The starting design is a 65-residue minibinder whose two helices lie against a LuxR C-terminal-related transcriptional regulator from Klebsiella. Its structures and all changes in binding come from a computational model assessing predicted interfaces, not from measurement.

Target sequence: MKLYIITDNNFLYAGFANMFHGTLYKVHRISVNEVNEVNNTLISVGTFIIVDGINHAITSNGYRSLNYQNIPVFFYLNANRCFFSHLSGINILDASATTESLQNRLVNIFSEYQLNYANRVFFTKKEIHILHLFLSGMTSLKISQNITVNHRTVGGHLRHILEKTGIKNSAHIPILKNILIYHLAHYD

Starting design: MSDDERDERKNRRVNRKMKAELLALLAEFKRAMAATSDRAEMERIALQNNRDGKRIILEKDALLN

On the binder's first helix, Met18, Leu22, Leu23 and Leu26 rest along the target's helical stretch from Ser111 to Ala118. The second helix reaches target Met1 and Val45, then runs past target Gln114 and Tyr117. Every replacement below is in the binder.

Would Met18Gln disrupt binding to the target? Yes, predicted binding is severely disrupted. Met18 lies against target Tyr117 and Ala118, and with glutamine the binder cannot be placed reliably. A polar amide is probably a poor substitute for methionine on this nonpolar patch. The starting design remains the running best.

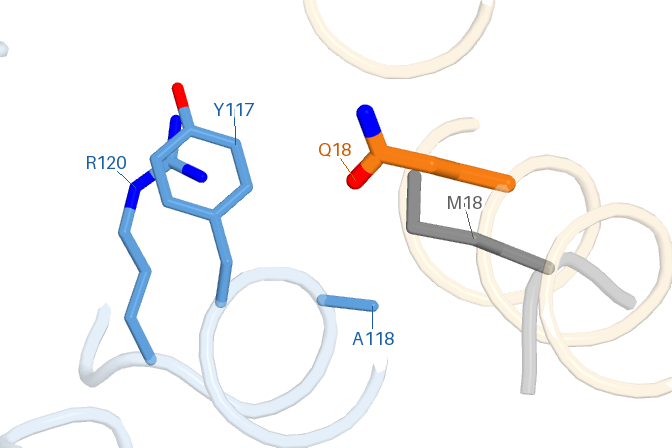
Met18Gln beside target Tyr117, Ala118 and Arg120, with the old side chain gray, the new one orange and target residues blue. Here and below, any dashes link polar atoms that lie close in one sampled model; the text follows the consensus of the predictions, so the two can differ.

Does Asn49Tyr cost us anything in binding? No, it gains predicted binding and becomes the running best. On the second helix, Asn49 only grazes target Ser111 and Gln114, whereas tyrosine rests on the serine and hydrogen-bonds to the glutamine. The larger side chain seems to span a gap that asparagine leaves open.

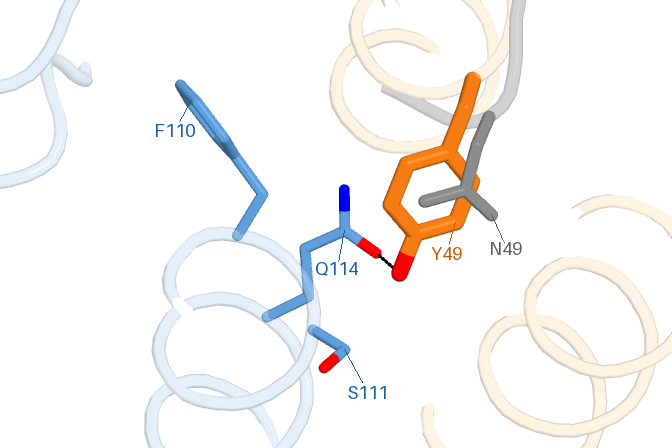
Asn49Tyr with target Phe110, Ser111 and Gln114.

Is the Gly53Ala candidate going to bind the target worse? Yes, it is predicted to, so glycine stays. One turn along from binder Tyr49, Gly53 scarcely meets target Gln114, while alanine presses against it. Alanine usually suits a helix, but here its methyl group may crowd a close approach.

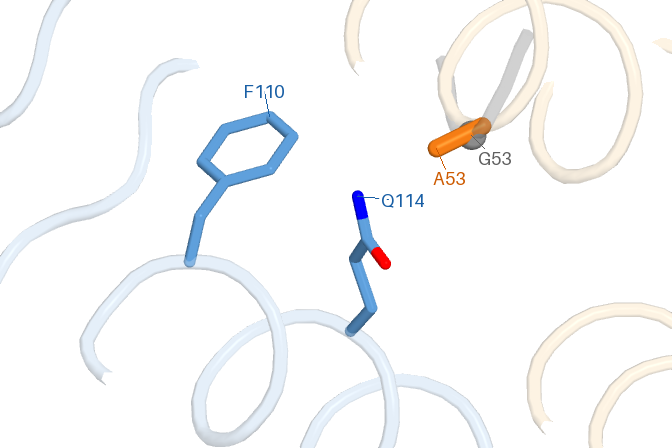
Gly53Ala near target Phe110 and Gln114.

Would Leu47Tyr disrupt binding? Yes, modelled binding weakens, and leucine is kept. Leu47, on the second helix, contacts target Met1. Tyrosine leans on target Val45 instead, and binder Arg39 loses its hydrogen bond to the backbone of target Gly22. The bulky ring may shift this end of the helix.

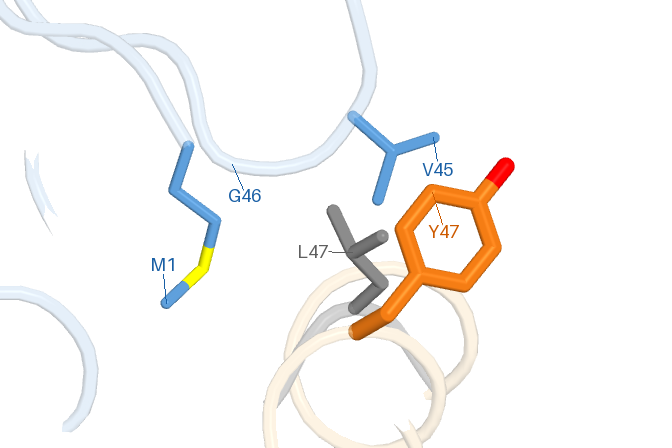
Leu47Tyr alongside target Met1, Val45 and Gly46.

Does Leu23Pro cost us any binding? Yes, much of the predicted binding is lost, and the candidate is dropped. Leu23 meets target Leu115, but the proline version has no dependable bound arrangement. Proline lacks the backbone hydrogen a helix needs, so it probably distorts the first helix while also removing a hydrophobic contact.

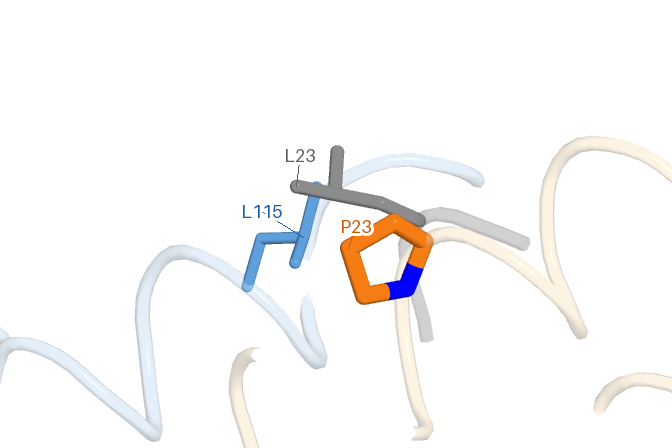
Leu23Pro opposite target Leu115.

Is the Arg12Trp/Lys19His candidate going to bind worse? No, it is expected to bind about equally, and neither replacement is kept. Both sit on the first helix. Position 12 only brushes target Phe122 with either side chain, while His19 retains lysine's contact with target Ala118 and adds target Leu115. That extra contact brings the pair no evident advantage.

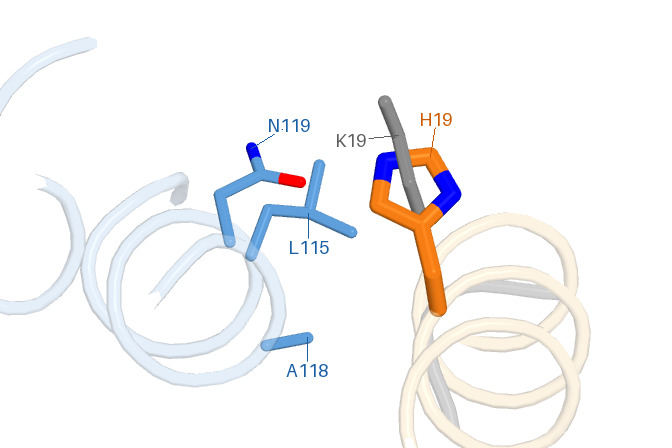
Lys19His with target Leu115, Ala118 and Asn119.

Would Glu8Asn disrupt binding to the target? No, computed binding looks undisturbed, and the running best is unchanged. Early in the first helix, Glu8 forms a salt bridge with target Lys164, whereas asparagine merely skims target Phe122, Phe123 and Thr124. Either the bridge contributes little, or new contacts between binder Asp4 and target Lys125 compensate.

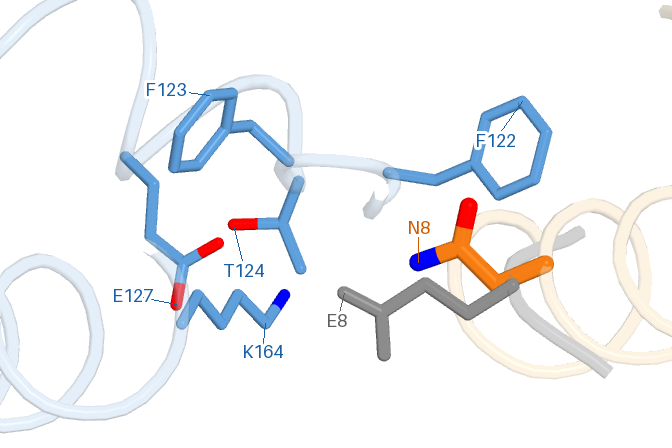
Glu8Asn among target Phe122, Phe123, Thr124, Glu127 and Lys164.

Does Ile57Val cost us anything? Yes, predicted binding falls, so valine is set aside. From the second helix, Ile57 covers target Gln114 and Tyr117, but the shorter valine holds only Tyr117. Binder Tyr49 also loses its hydrogen bond to target Gln114. Reach appears to matter here.

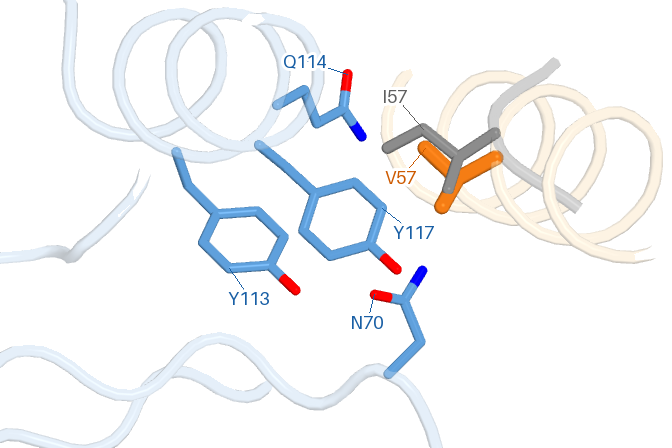
Ile57Val near target Asn70, Tyr113, Gln114 and Tyr117.

Is the Lys54Gly candidate going to bind worse? Yes, worse in the model, and lysine stays. Lys54 hardly contacts target Gln69, and glycine is similarly marginal near target Asn70 and Gln114, so the contacts do not explain the result. Glycine's flexibility may destabilize the second helix.

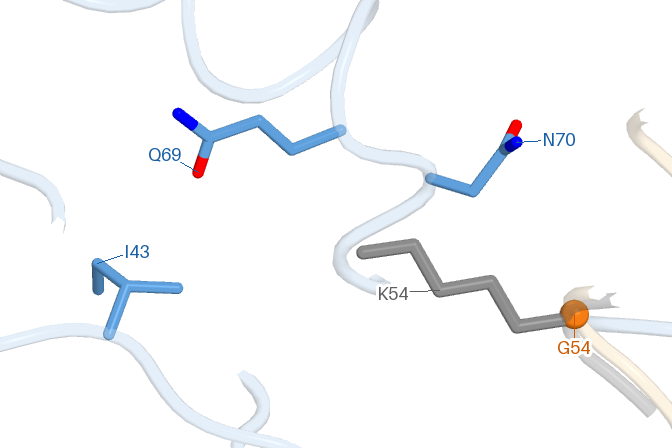
Lys54Gly with target Ile43, Gln69 and Asn70.

Would Leu23Phe/Gly53Glu disrupt binding? Yes, predicted binding is badly disrupted, and both replacements are discarded. Leu23 faces target Leu115 and Gly53 lies near target Gln114, but with both enlarged no credible complex emerges. Crowding at position 53 would agree with the alanine result, though phenylalanine could also be responsible.

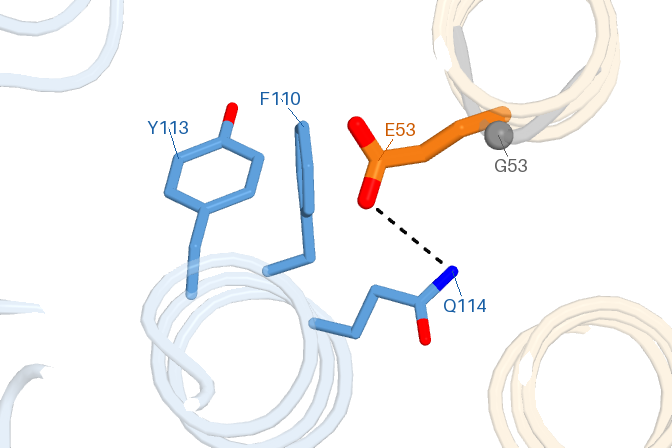
Gly53Glu beside target Phe110, Tyr113 and Gln114.

Does Ala46His cost us anything in binding to the target? No, modelled binding improves, and His46 joins Tyr49 in the running best. On the second helix, Ala46 reaches only target Met1. Histidine keeps that contact and nestles against target Tyr25 and Phe110, hydrogen-bonding to the former's side chain and the latter's backbone. A ring with polar nitrogens seems well matched to this aromatic site and its hydrogen-bond partners.

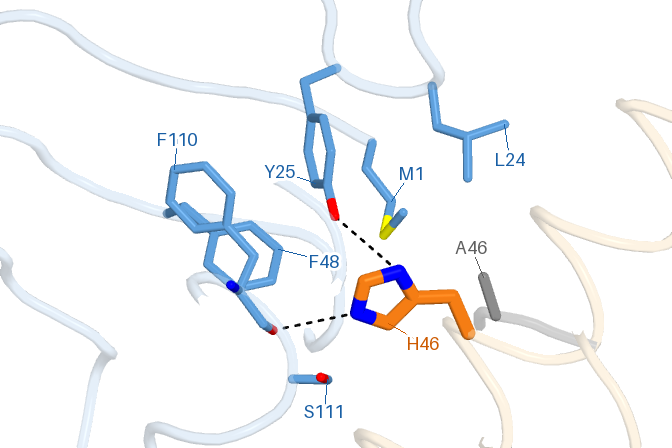
Ala46His among target Met1, Leu24, Tyr25, Phe48, Phe110 and Ser111.

Is the Asp7Val/Lys19Val candidate going to bind worse? Yes, far worse by prediction, so it is not carried forward. On the first helix, Asp7 has no consistent partner, while Lys19 now touches target Ala118 and hydrogen-bonds to target Asn119. With two valines, the binder's placement becomes uncertain. Valine cannot make that bond and favors helices only weakly, but neither replacement can be blamed alone.

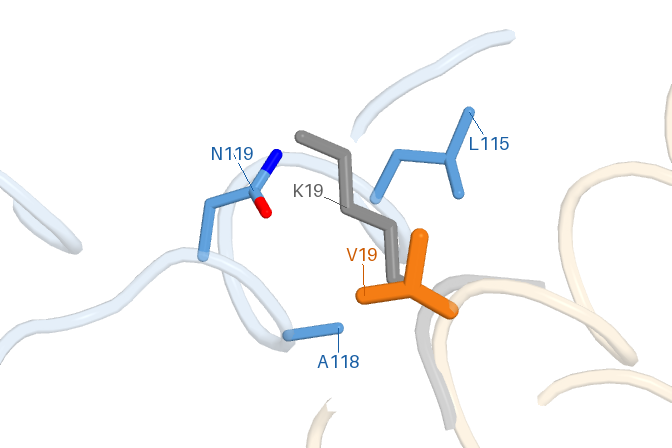
Lys19Val near target Leu115, Ala118 and Asn119.

Would Glu8Gln/Ile57Arg disrupt binding? No, it enhances predicted binding, and both replacements enter the running best. Gln8 trades the salt bridge with target Lys164 for a hydrogen bond, bonds to the backbone of target Phe122, and removes a negative charge near target Glu127. Arg57 preserves isoleucine's packing against target Gln114 and Tyr117 while adding hydrogen bonds to target Asn70 and Gln114. Reduced repulsion and longer polar reach may both help, though this candidate cannot separate them.

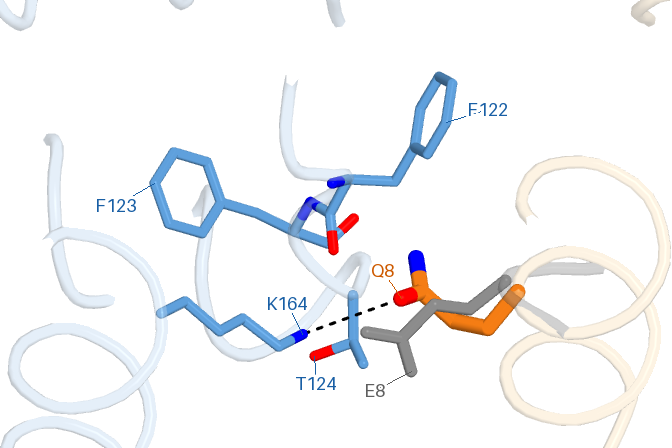
Glu8Gln with target Phe122, Phe123, Thr124 and Lys164.

Does Asn15Val/Asp61Trp cost us any binding? Yes, computed binding declines, and the running best stands. On the first helix, valine still meets target Phe122 but gives up asparagine's hydrogen bonds to target Ala118 and Arg120. On the second, tryptophan spreads over target Tyr68, Gln69, Arg120 and His186, forfeiting aspartate's hydrogen bond to target Tyr117 and salt bridge with target Arg120. The added packing apparently does not repay the lost polar links.

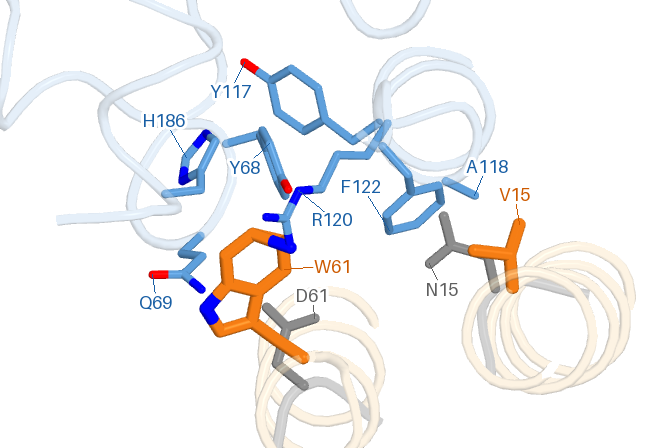
Asn15Val/Asp61Trp with target Tyr68, Gln69, Tyr117, Ala118, Arg120, Phe122 and His186.

Is the Arg57Met candidate going to bind the target worse? Yes, it is predicted to bind far worse, so arginine stays. Methionine still lies against target Gln114 and Tyr117, but the hydrogen bonds from this position to target Asn70 and Gln114 vanish, and binder His46 loses hold of target Tyr25. This suggests that arginine's charged tip supplies something a long nonpolar chain cannot.

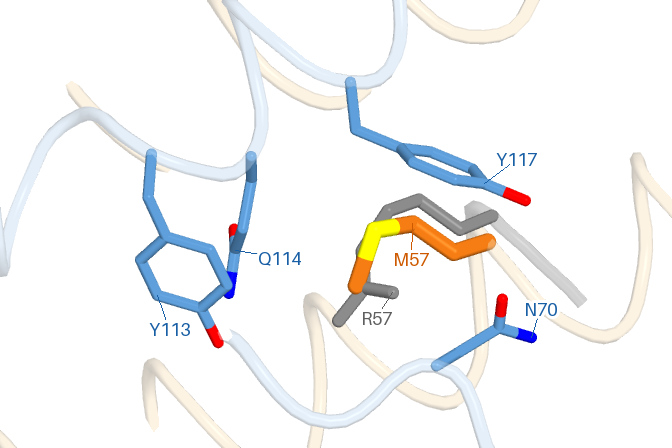
Arg57Met beside target Asn70, Tyr113, Gln114 and Tyr117.

The best design overall carries Glu8Gln/Ala46His/Asn49Tyr/Ile57Arg. It is predicted to bind far better than the start, and its interface is modelled with confidence.

Final design: MSDDERDQRKNRRVNRKMKAELLALLAEFKRAMAATSDRAEMERIHLQYNRDGKRIRLEKDALLN

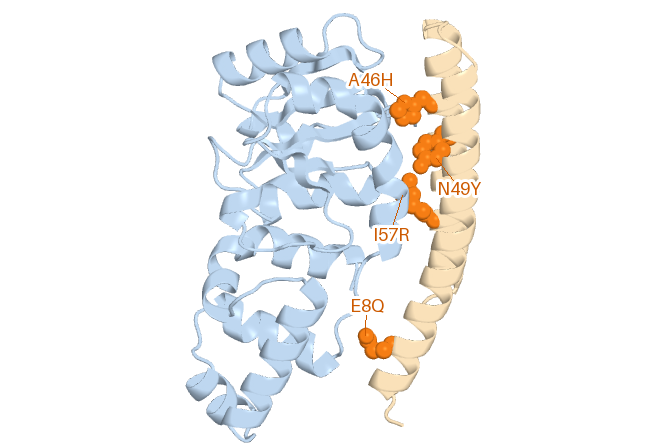
The whole final complex, with the target pale blue, the binder pale orange and side chains that differ from the start as orange spheres.

Against this target, the predictions favor a hydrophobic first-helix face flanked by polar links. Binder Met18 and Leu23 cover target Leu115, Tyr117 and Ala118. Binder Asn15 and, from the second helix, Asp61 bond around target Arg120, and neutral Gln8 sits near target Lys164, though support for these three comes from paired replacements. The second helix does best with a hydrogen-bonding ring at 46, leucine at 47, tyrosine at 49 and arginine at 57, the last two converging on target Gln114, with glycine leaving room at 53.

The predictions discourage a polar amide at binder position 18, added bulk at 47 or 53, and a purely nonpolar side chain at 57. They also weigh against helix-weakening choices, such as proline at 23 or glycine at 54, and against trading the hydrogen bonds around target Arg120 for hydrophobic surface.